Q: Let's start with the chemistry. What does this patch of the target ask of a binder?

A: The target is acylphosphatase from Oscillospiraceae, a small enzyme. The site mixes two demands. Arg30, Lys47 and Arg102 bring positive charge, while Trp50 offers a broad aromatic surface. Around them lie Gln25, Gly26, Asn48, Gln49, Ile100 and Ile101, with strand and loop backbone available for hydrogen bonds. A binder has to answer the charge and cover the tryptophan together. All structures and binding effects here are computed estimates, and only experiment could confirm them.

Q: Here are the two chains. The binder is a nanobody, numbered sequentially along the chain shown.
Target: MPAASFLKDVYKIMRYRVKVTGMVQGVGFRYYVSQSAANLGLTGWVKNQWDASVSLEVQGSACKLEQFLKEVQYGNAFAQVDALDCKKIAEQPGESRFEIIR
Starting binder: QVQLVESGGGLVQAGDSLRLSCAASGRTSIIDEMGWFRQAPGKERERVASIEVRSGKTDYADSVKGRFTISRDNAKRTLYLQMNTLKPEDTAVYYCAAMDDGGTRYWGQGTQVTVSS

Predicted structure:
Amino acid sequence: MPAASFLKDVYKIMRYRVKVTGMVQGVGFRYYVSQSAANLGLTGWVKNQWDASVSLEVQGSACKLEQFLKEVQYGNAFAQVDALDCKKIAEQPGESRFEIIR
Amino acid sequence: QVQLVESGGGLVQAGDSLRLSCAASGRTSIIDEMGWFRQAPGKERERVASIEVRSGKTDYADSVKGRFTISRDNAKRTLYLQMNTLKPEDTAVYYCAAMDDGGTRYWGQGTQVTVSS
Repeated sequence: MPAASFLKDVYKIMRYRVKVTGMVQGVGFRYYVSQSAANLGLTGWVKNQWDASVSLEVQGSACKLEQFLKEVQYGNAFAQVDALDCKKIAEQPGESRFEIIR
Repeated sequence: QVQLVESGGGLVQAGDSLRLSCAASGRTSIIDEMGWFRQAPGKERERVASIEVRSGKTDYADSVKGRFTISRDNAKRTLYLQMNTLKPEDTAVYYCAAMDDGGTRYWGQGTQVTVSS
């Protein structure tokens, strides 16, 4: 079994605020993001912004967050992700789902 | 298709208050967020305030925080902007805007607000 410090690092809960720029609105991207987050057991939200970007907050284990950010960068078949701006932020205790803010 | 019609603009003195209204019609059930934007001569259009239709969460440009209040009457399909303590730099054409579930924007024709010193 991995050492206790390694397991603690794998299960460390973190939260990120992410701004996604590119051709990311009107192309099913928020649904793609929400499905990716749900499949990885992550919580948070995703929203279209007036400046044509998509903003999100996402919370969960560090290893699942790393995988999630790779999936966001890759995007779905119709989105073109130009950049991610990712910032570590404080956790939200008690968050149980990932939702699309409409 | 969504139609937005602004009203309530005019000429006022610095320090005065003014309330803008925006009547929304058409397929308003698909609208996720509404807002007020403004454009002064020679400047780019800027967001002044916005409100999420379902949650009521608001956001404001720093230049208007504490002076302007955005609100919405769901029953009347009307968006408001209460503008208090007006300054000459608030002079602009004010536009009502809406964004639907797919990210499409709808704009009104604008209403002029002029604040004299």
How does the starting binder meet the site?

A: In CDR1, Asp32 lies against Arg102, and Glu33 forms a salt bridge with Lys47 and a hydrogen bond to Trp50. In CDR2, Glu52 also pairs with Lys47. In CDR3, Asp101 pairs with Arg30 and Arg102, Arg105 hydrogen-bonds to Gln25 and to the backbone of Gln49 and Trp50, and Ala97 and Met99 help cover Trp50, as does framework Phe37.

Q: The first mutant carries A97E, A98W and G102N, all in CDR3. Ala97 rests on Trp50, Ala98 only grazes it, and Gly102 lightly touches Gln25, Gly26 and Asn48. Is the trio deleterious to predicted binding?

A: Yes, strongly deleterious by prediction. The model no longer places the binder with confidence, so no new contacts can be read. Three larger side chains may crowd a tight loop, but the mutations can't be separated.

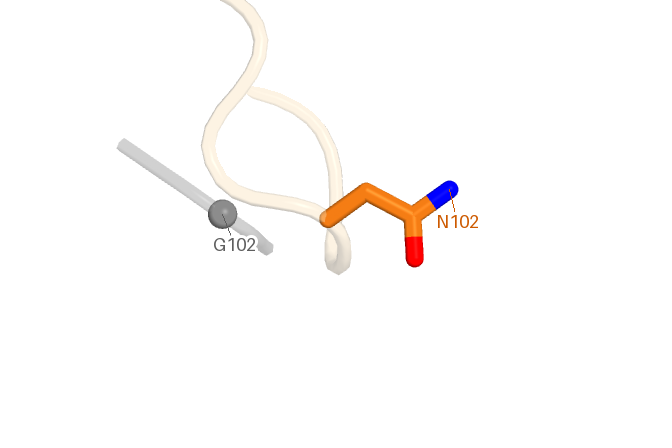
Close-up of G102N, with the old side chain in gray and the new one in orange, laid onto the earlier design's pose; no target residue (blue) is close enough to be drawn. Dashes in these pictures mark polar contacts in a single prediction; the text follows the consensus of the predictions, so the two can differ.

Q: Next, S50L in CDR2 with G103R in CDR3. Ser50 makes slight contact with Trp50, and Gly103 with Gln25 and Asn48. If we make both, do we lose predicted affinity?

A: Yes, predicted affinity falls far below the incumbent's, again without a trustworthy pose. G103R adds a large positive side chain to a site already rich in positive charge, a plausible cause, though S50L is present too.

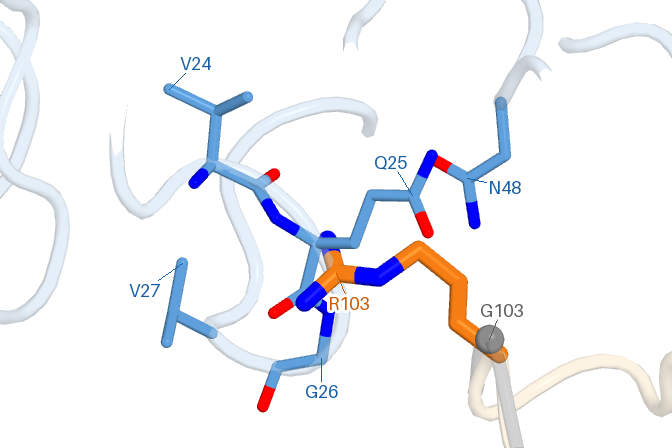
Close-up of G103R laid onto the earlier design's pose, with target residues Val24, Gln25, Gly26, Val27 and Asn48.

Q: Now D32E in CDR1 with E52F in CDR2. Asp32 lies against Arg102, and Glu52 pairs with Lys47. Should this mutant be expected to bind worse than the incumbent?

A: No, it is predicted to bind better, so both mutations carry forward. Glu32 now forms salt bridges with Arg30 and Arg102, and Phe52 rests on Lys47, Ile101 and Arg102. Ser55 gains hydrogen bonds to the backbone of Arg102, while Glu33 loses its salt bridge with Lys47 and Asp101 its own with Arg102. Glu's extra length probably helps it reach both arginines, but the pair shares the credit.

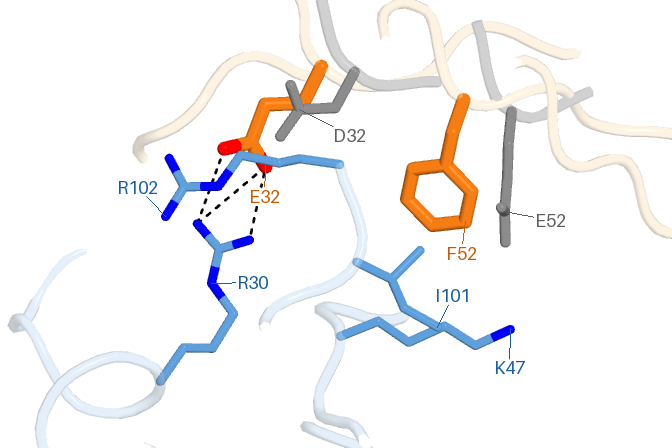
Close-up of D32E and E52F, with target residues Arg30, Lys47, Ile101 and Arg102.

Q: On that new incumbent, take A97R, G103F and R105K, all in CDR3. Ala97 covers part of Trp50, Gly103 grazes Gln25, and Arg105 bonds to Gln25 and to the backbone of Gln49 and Trp50. Is this a stronger binder by prediction?

A: No, it's a far weaker one, and the pose is too uncertain to interpret. Two small residues become bulky ones, which may not fit against the target. R105K is the mildest change, but nothing here isolates it.

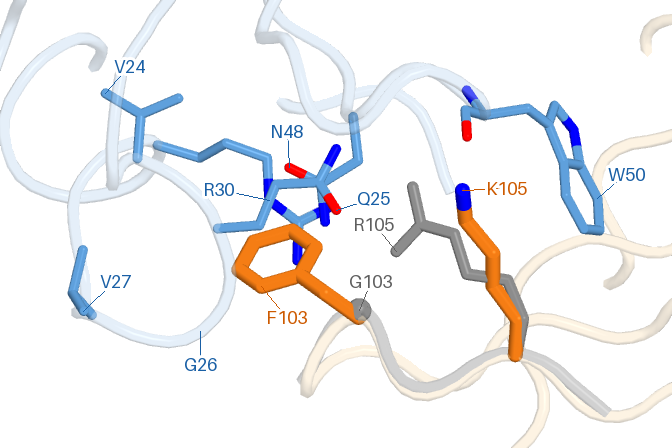
Close-up of G103F and R105K laid onto the earlier design's pose, with target residues including Gln25, Asn48 and Trp50.

Q: The next mutant combines E32W, S55Q and R105K. Glu32 holds Arg30 and Arg102, Ser55 bonds to the backbone of Arg102 through both its backbone and its side chain, and Arg105 has the contacts just described. Is the combination deleterious to predicted binding?

A: Yes, severely so in the prediction. Trp32 still lies on Arg102 but has no charge to pair with either arginine. Gln55 keeps both of Ser55's hydrogen bonds, while Lys105 only rests on Trp50. The lost salt bridges are a likely contributor, alongside the lost hydrogen bonds at 105.

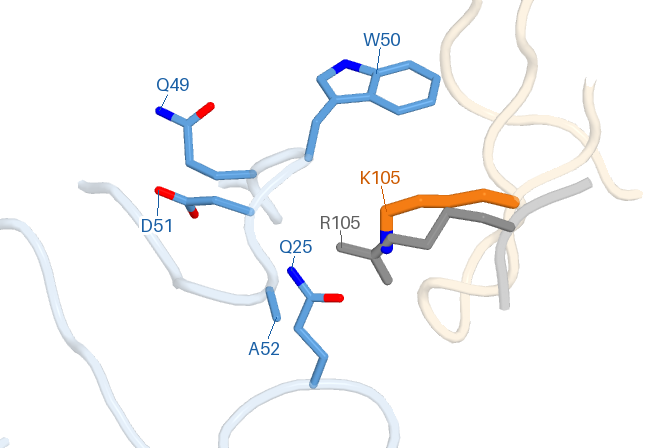
Close-up of R105K, with target residues Gln25, Gln49, Trp50, Asp51 and Ala52.

Q: Consider F52D, A98Y and D101G. Phe52 lies over Lys47, Ile101 and Arg102, Ala98 grazes Trp50, and Asp101 hydrogen-bonds to Arg30 through its backbone. Do we lose predicted affinity?

A: Yes, a large loss is predicted, with no reliable pose to inspect. F52D swaps a broad hydrophobic surface for a short acid, which may uncover Ile101. Any of the three could be responsible.

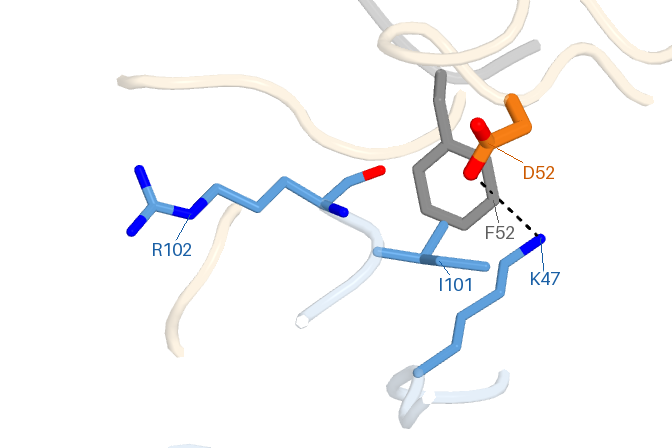
Close-up of F52D, with target residues Lys47, Ile101 and Arg102.

Q: Here is a single mutation, R54F in CDR2. Arg54 lies against the target's Arg102. Should we expect it to bind worse than the incumbent?

A: No, better, according to the prediction, and R54F joins the incumbent. Phe54 rests on the same Arg102. The likely gain is that two positive side chains no longer meet, and an aromatic ring sits well beside a cation. Since nothing else changes, the predicted benefit belongs to this mutation.

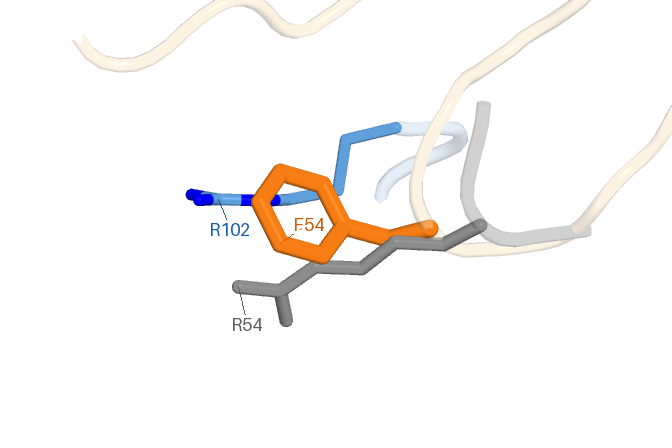
Close-up of R54F, with target residue Arg102.

Q: Back to CDR3 with M99V, G103V and R105K. Met99 covers Asn48, Gln49 and Trp50, Gly103 grazes Gln25, and Arg105 still has its hydrogen bonds. Is this mutant a stronger binder by prediction?

A: No, it is predicted to be much weaker, and its contacts can't be read with confidence. Valine is smaller than methionine, so it may cover less of Trp50. That is only one candidate among three.

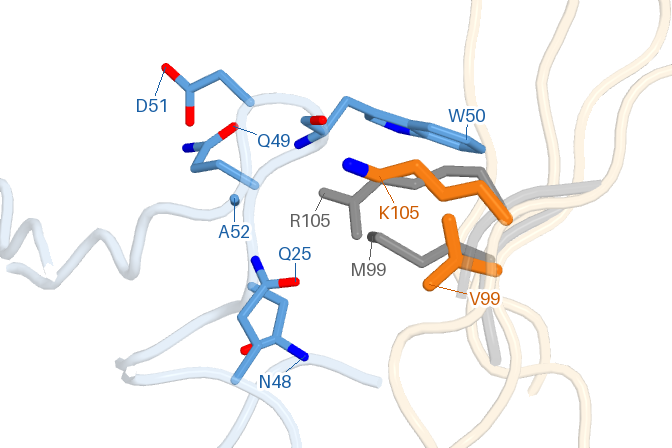
Close-up of M99V and R105K laid onto the earlier design's pose, with target residues including Gln25, Asn48, Gln49 and Trp50.

Q: What about F52D with V53W and A97V? Phe52 covers Lys47, Ile101 and Arg102, Val53 touches Arg102 lightly, and Ala97 rests on Trp50. Is the set deleterious to predicted binding?

A: Yes, highly deleterious by prediction, and no dependable pose emerges. This is a second failure for a mutant containing F52D, again consistent with a lost hydrophobic surface. V53W and A97V both add bulk, however, so the blame stays shared.

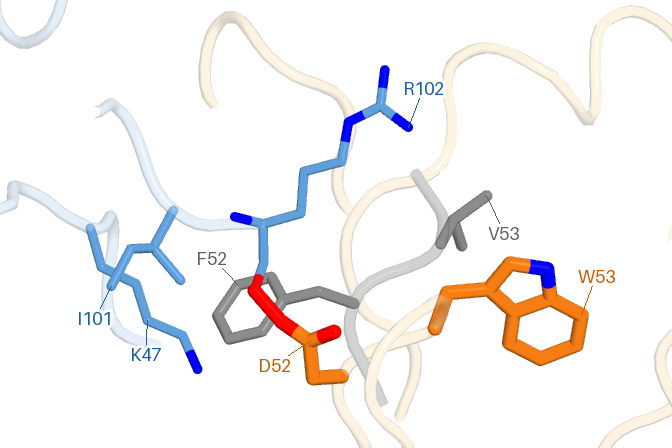
Close-up of F52D and V53W, with target residues Lys47, Ile101 and Arg102.

Q: In CDR1, E33R comes with G35R. Glu33 lies against Trp50 and hydrogen-bonds to it, and Gly35 grazes the same tryptophan. If we make these, does predicted affinity fall?

A: Yes, it falls a long way, and the pose is lost with it. E33R turns a negative side chain positive close to Lys47, so charge repulsion is the probable problem. G35R adds another positive charge, and the two aren't tested apart.

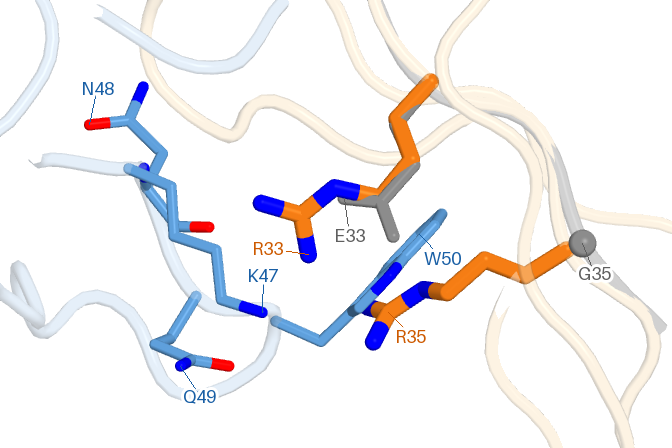
Close-up of E33R and G35R laid onto the earlier design's pose, with target residues Lys47, Asn48, Gln49 and Trp50.

Q: Now F52L with R105K. Phe52 lies over Lys47, Ile101 and Arg102, and Arg105 bonds to Gln25 and to the backbone of Gln49 and Trp50. Would you expect this mutant to bind worse than the incumbent?

A: No, about the same by prediction, so the incumbent stays. Leu52 touches only Arg102, and Lys105 keeps Gln25 and its packing on Trp50. Ser55 loses its side-chain bond to the Arg102 backbone, but Glu33 regains its salt bridge with Lys47, and Gly102 gains a backbone bond with Gly26. Gains and losses may offset. It also suggests that R105K needn't be ruinous.

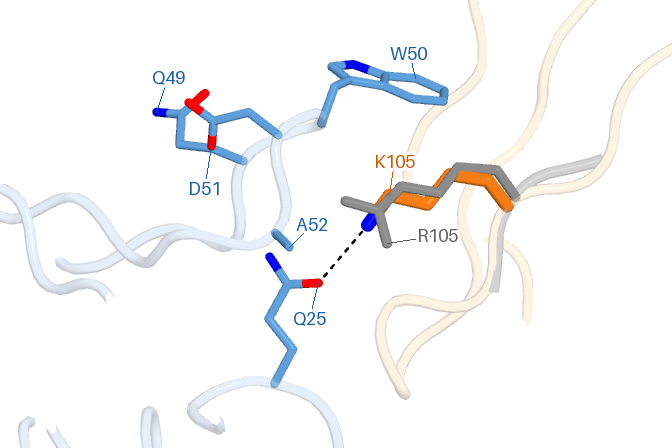
Close-up of R105K, with target residues Gln25, Gln49, Trp50, Asp51 and Ala52.

Q: Try E32Q with K57H. Glu32 pairs with Arg30 and Arg102, while Lys57 in CDR2 lightly touches Glu99 and Ile101. Is this a stronger binder in the predictions?

A: No, it's a far weaker one, and the model moves the binder to a different pose. Gln32 now hydrogen-bonds to Gln67 and rests on Lys70, while His57 meets Leu7 and Met14. Glutamine is close to glutamate in size but carries no charge, so losing the salt bridges may help release the original site. K57H could also contribute.

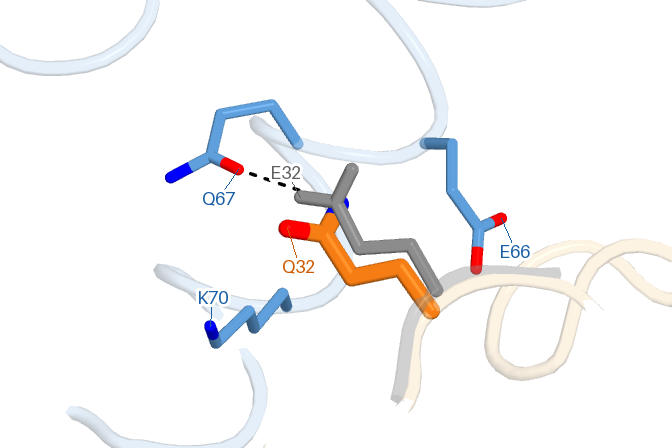
Close-up of E32Q, with the old binder laid onto the new pose and target residues Glu66, Gln67 and Lys70.

Q: The next mutant has V53Q, G103S and R105Q. Val53 grazes Arg102, Gly103 grazes Gln25, and Arg105 keeps its hydrogen bonds to Gln25 and the nearby backbone. Is the trio deleterious to predicted binding?

A: No, it is predicted to be neutral, and the incumbent stays. Gln53 still only grazes Arg102, and Ser103 now rests on Gln25. Gln105 keeps its packing on Trp50 and its bond to that residue's backbone, but loses the bonds to Gln25 and Gln49. Met99 no longer covers Asn48. The changes are small or polar, which may be why the site tolerates them.

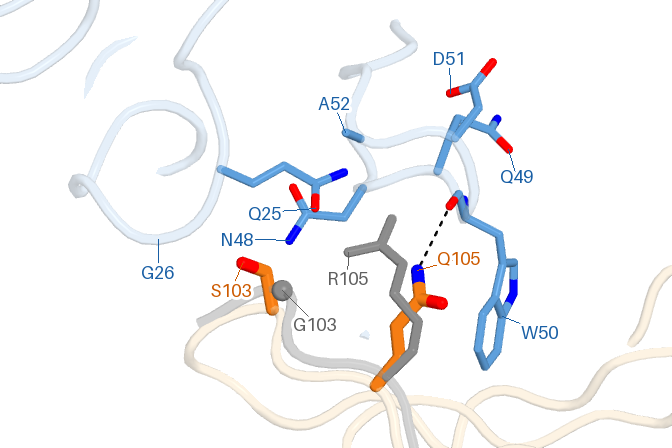
Close-up of G103S and R105Q, with target residues including Gln25, Asn48, Gln49 and Trp50.

Q: Then E32D with F52E, restoring the starting binder's residues at both positions. Glu32 holds both arginines, and Phe52 covers Lys47, Ile101 and Arg102. Does predicted affinity drop?

A: Yes, sharply. Asp32 pairs with Arg102 but not Arg30, as expected of a shorter acid. Glu52 and Glu33 both pair with Lys47, yet Ser55 loses its hydrogen bonds to the Arg102 backbone. Extra pairing with Lys47 evidently doesn't compensate in the model, though the two mutations remain entangled.

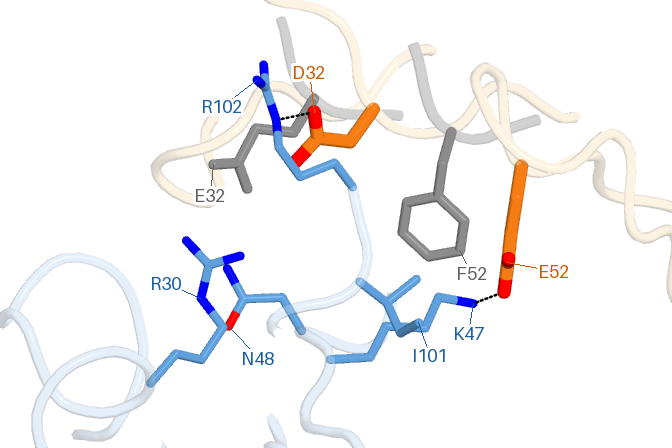
Close-up of E32D and F52E, with target residues Arg30, Lys47, Asn48, Ile101 and Arg102.

Q: Another CDR3 set is A98I, D101W and G102N. Ala98 grazes Trp50, Asp101 lightly touches Gly26, Arg30 and Asn48, and Gly102 touches Gln25 and Gly26. Should it bind worse than the incumbent, by prediction?

A: Yes, far worse. Ile98 and Asn102 keep the same light contacts, and Trp101 even gains a backbone hydrogen bond to Arg30. The contacts therefore don't explain the fall. Replacing an acid with a bulky neutral residue near Arg30 is one possible factor.

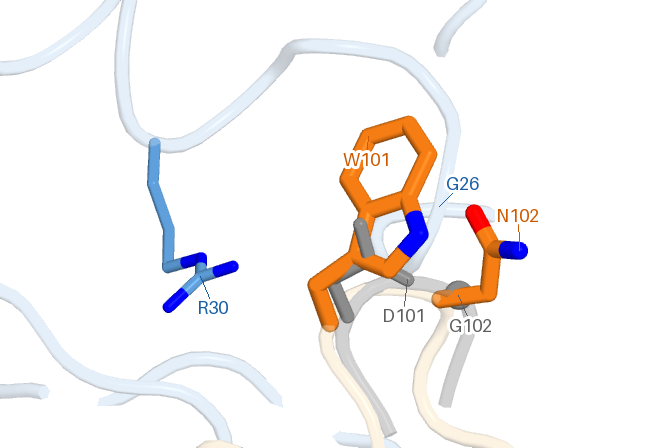
Close-up of D101W and G102N, with target residues Gly26 and Arg30.

Q: F52W comes alone. Phe52 covers Lys47, Ile101 and Arg102. Is the tryptophan version a stronger binder by prediction?

A: No, it's a much weaker one. Trp52 rests on the same three residues, so the contact pattern gives no explanation. Its greater size is the obvious suspect, and as a single mutation it carries the whole predicted loss.

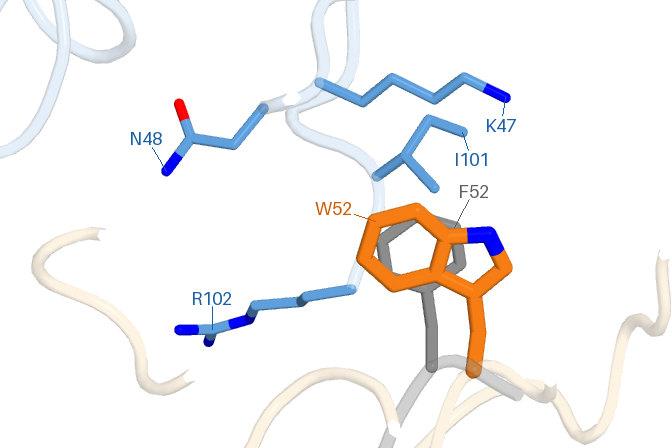
Close-up of F52W, with target residues Lys47, Asn48, Ile101 and Arg102.

Q: Now F52T, S55T and R105Q together. Phe52 has the contacts just named, Ser55 bonds to the Arg102 backbone, and Arg105 bonds to Gln25 and to the backbone of Gln49 and Trp50. Is the trio deleterious to predicted binding?

A: No, it is predicted to be advantageous, and all three mutations carry forward. Thr52 touches only Arg102, but Glu33 regains its salt bridge with Lys47. Thr55 keeps both hydrogen bonds and adds contact with Ile101, plausibly through its extra methyl group. Phe54 gains a backbone bond with Arg102, and Gln105 keeps its bond to the Trp50 backbone. The credit can't be divided.

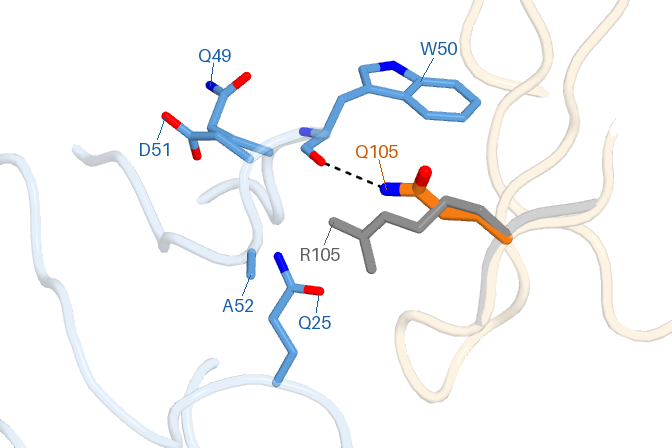
Close-up of R105Q, with target residues Gln25, Gln49, Trp50, Asp51 and Ala52.

Q: On this incumbent, take S50A alone. Ser50 makes slight contact with Trp50. Do we lose predicted affinity?

A: Yes, predicted affinity falls, though not as drastically as in the failures above. Ala50 touches Trp50 just as lightly, so the contacts don't show why. The lost hydroxyl is the only chemical difference of note.

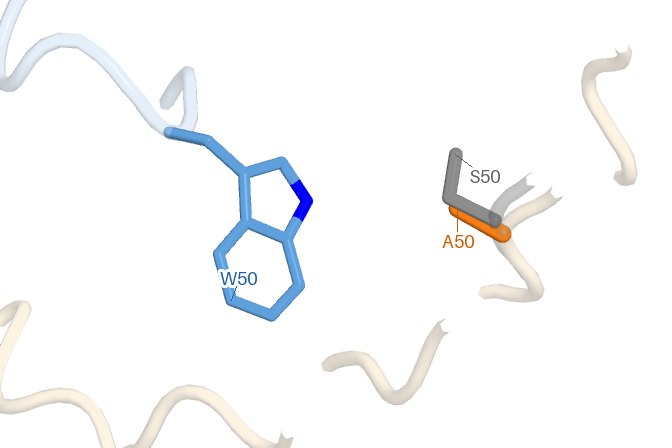
Close-up of S50A, with target residue Trp50.

Q: And S50L alone, from the same light contact with Trp50? Should it bind worse than the incumbent?

A: No, about the same by prediction, so Ser50 stays. Leu50 lies more fully against Trp50, and the binder's Trp107 joins it there. That added hydrophobic contact may make up for the lost hydroxyl. It also makes G103R the likelier culprit in the earlier pair, although the background has changed since.

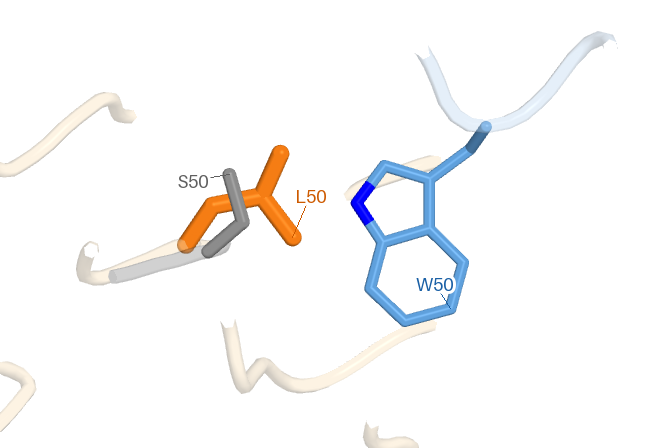
Close-up of S50L, with target residue Trp50.

Q: So which design stands at the end?

A: The incumbent with D32E, E52T, R54F, S55T and R105Q, predicted to bind far better than the starting binder.
Final binder: QVQLVESGGGLVQAGDSLRLSCAASGRTSIIEEMGWFRQAPGKERERVASITVFTGKTDYADSVKGRFTISRDNAKRTLYLQMNTLKPEDTAVYYCAAMDDGGTQYWGQGTQVTVSS

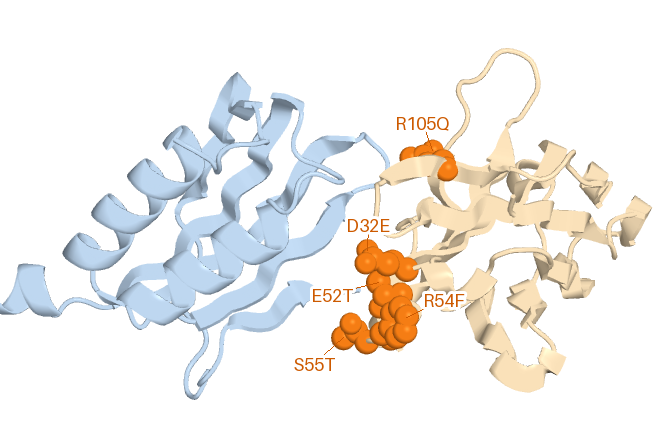
The whole final complex, with the target in pale blue, the binder in pale orange, and the side chains that differ from the start as orange spheres.

Q: What does this target want from a binder, then?

A: The predictions favor negative charge in CDR1. Glu32 serves Arg30 and Arg102, and Glu33 serves Lys47 and Trp50. Asp, Gln and Trp at 32 all appear in failing mutants, as does Arg at 33, though always with other mutations.

In CDR2, position 54 favors Phe against Arg102, the clearest single gain. Position 52 accepts Phe, Leu or Thr in suitable company, but Trp alone is costly, and mutants with an acid there do badly once Glu32 is in place. Position 55 suits a small hydroxyl residue that bonds to the Arg102 backbone; Thr also reaches Ile101. Ser or Leu serves at 50 better than Ala.

In CDR3, Ala97 and Met99 cover Trp50, together with framework Phe37, and every mutant that replaces either CDR3 residue fails, always in company. Position 103 seems to want something small: Gly or Ser holds up, while mutants with Arg, Phe or Val fail. Position 105 favors a polar side chain that still lies on Trp50. Gln does this, and Lys is tolerated in one pairing.

What to avoid, on these predictions, is added positive charge beside Lys47 and the arginines, and bulk in the tight parts of CDR3. Contacts alone aren't a safe guide either: F52W keeps all of its listed ones and is still predicted to bind far worse.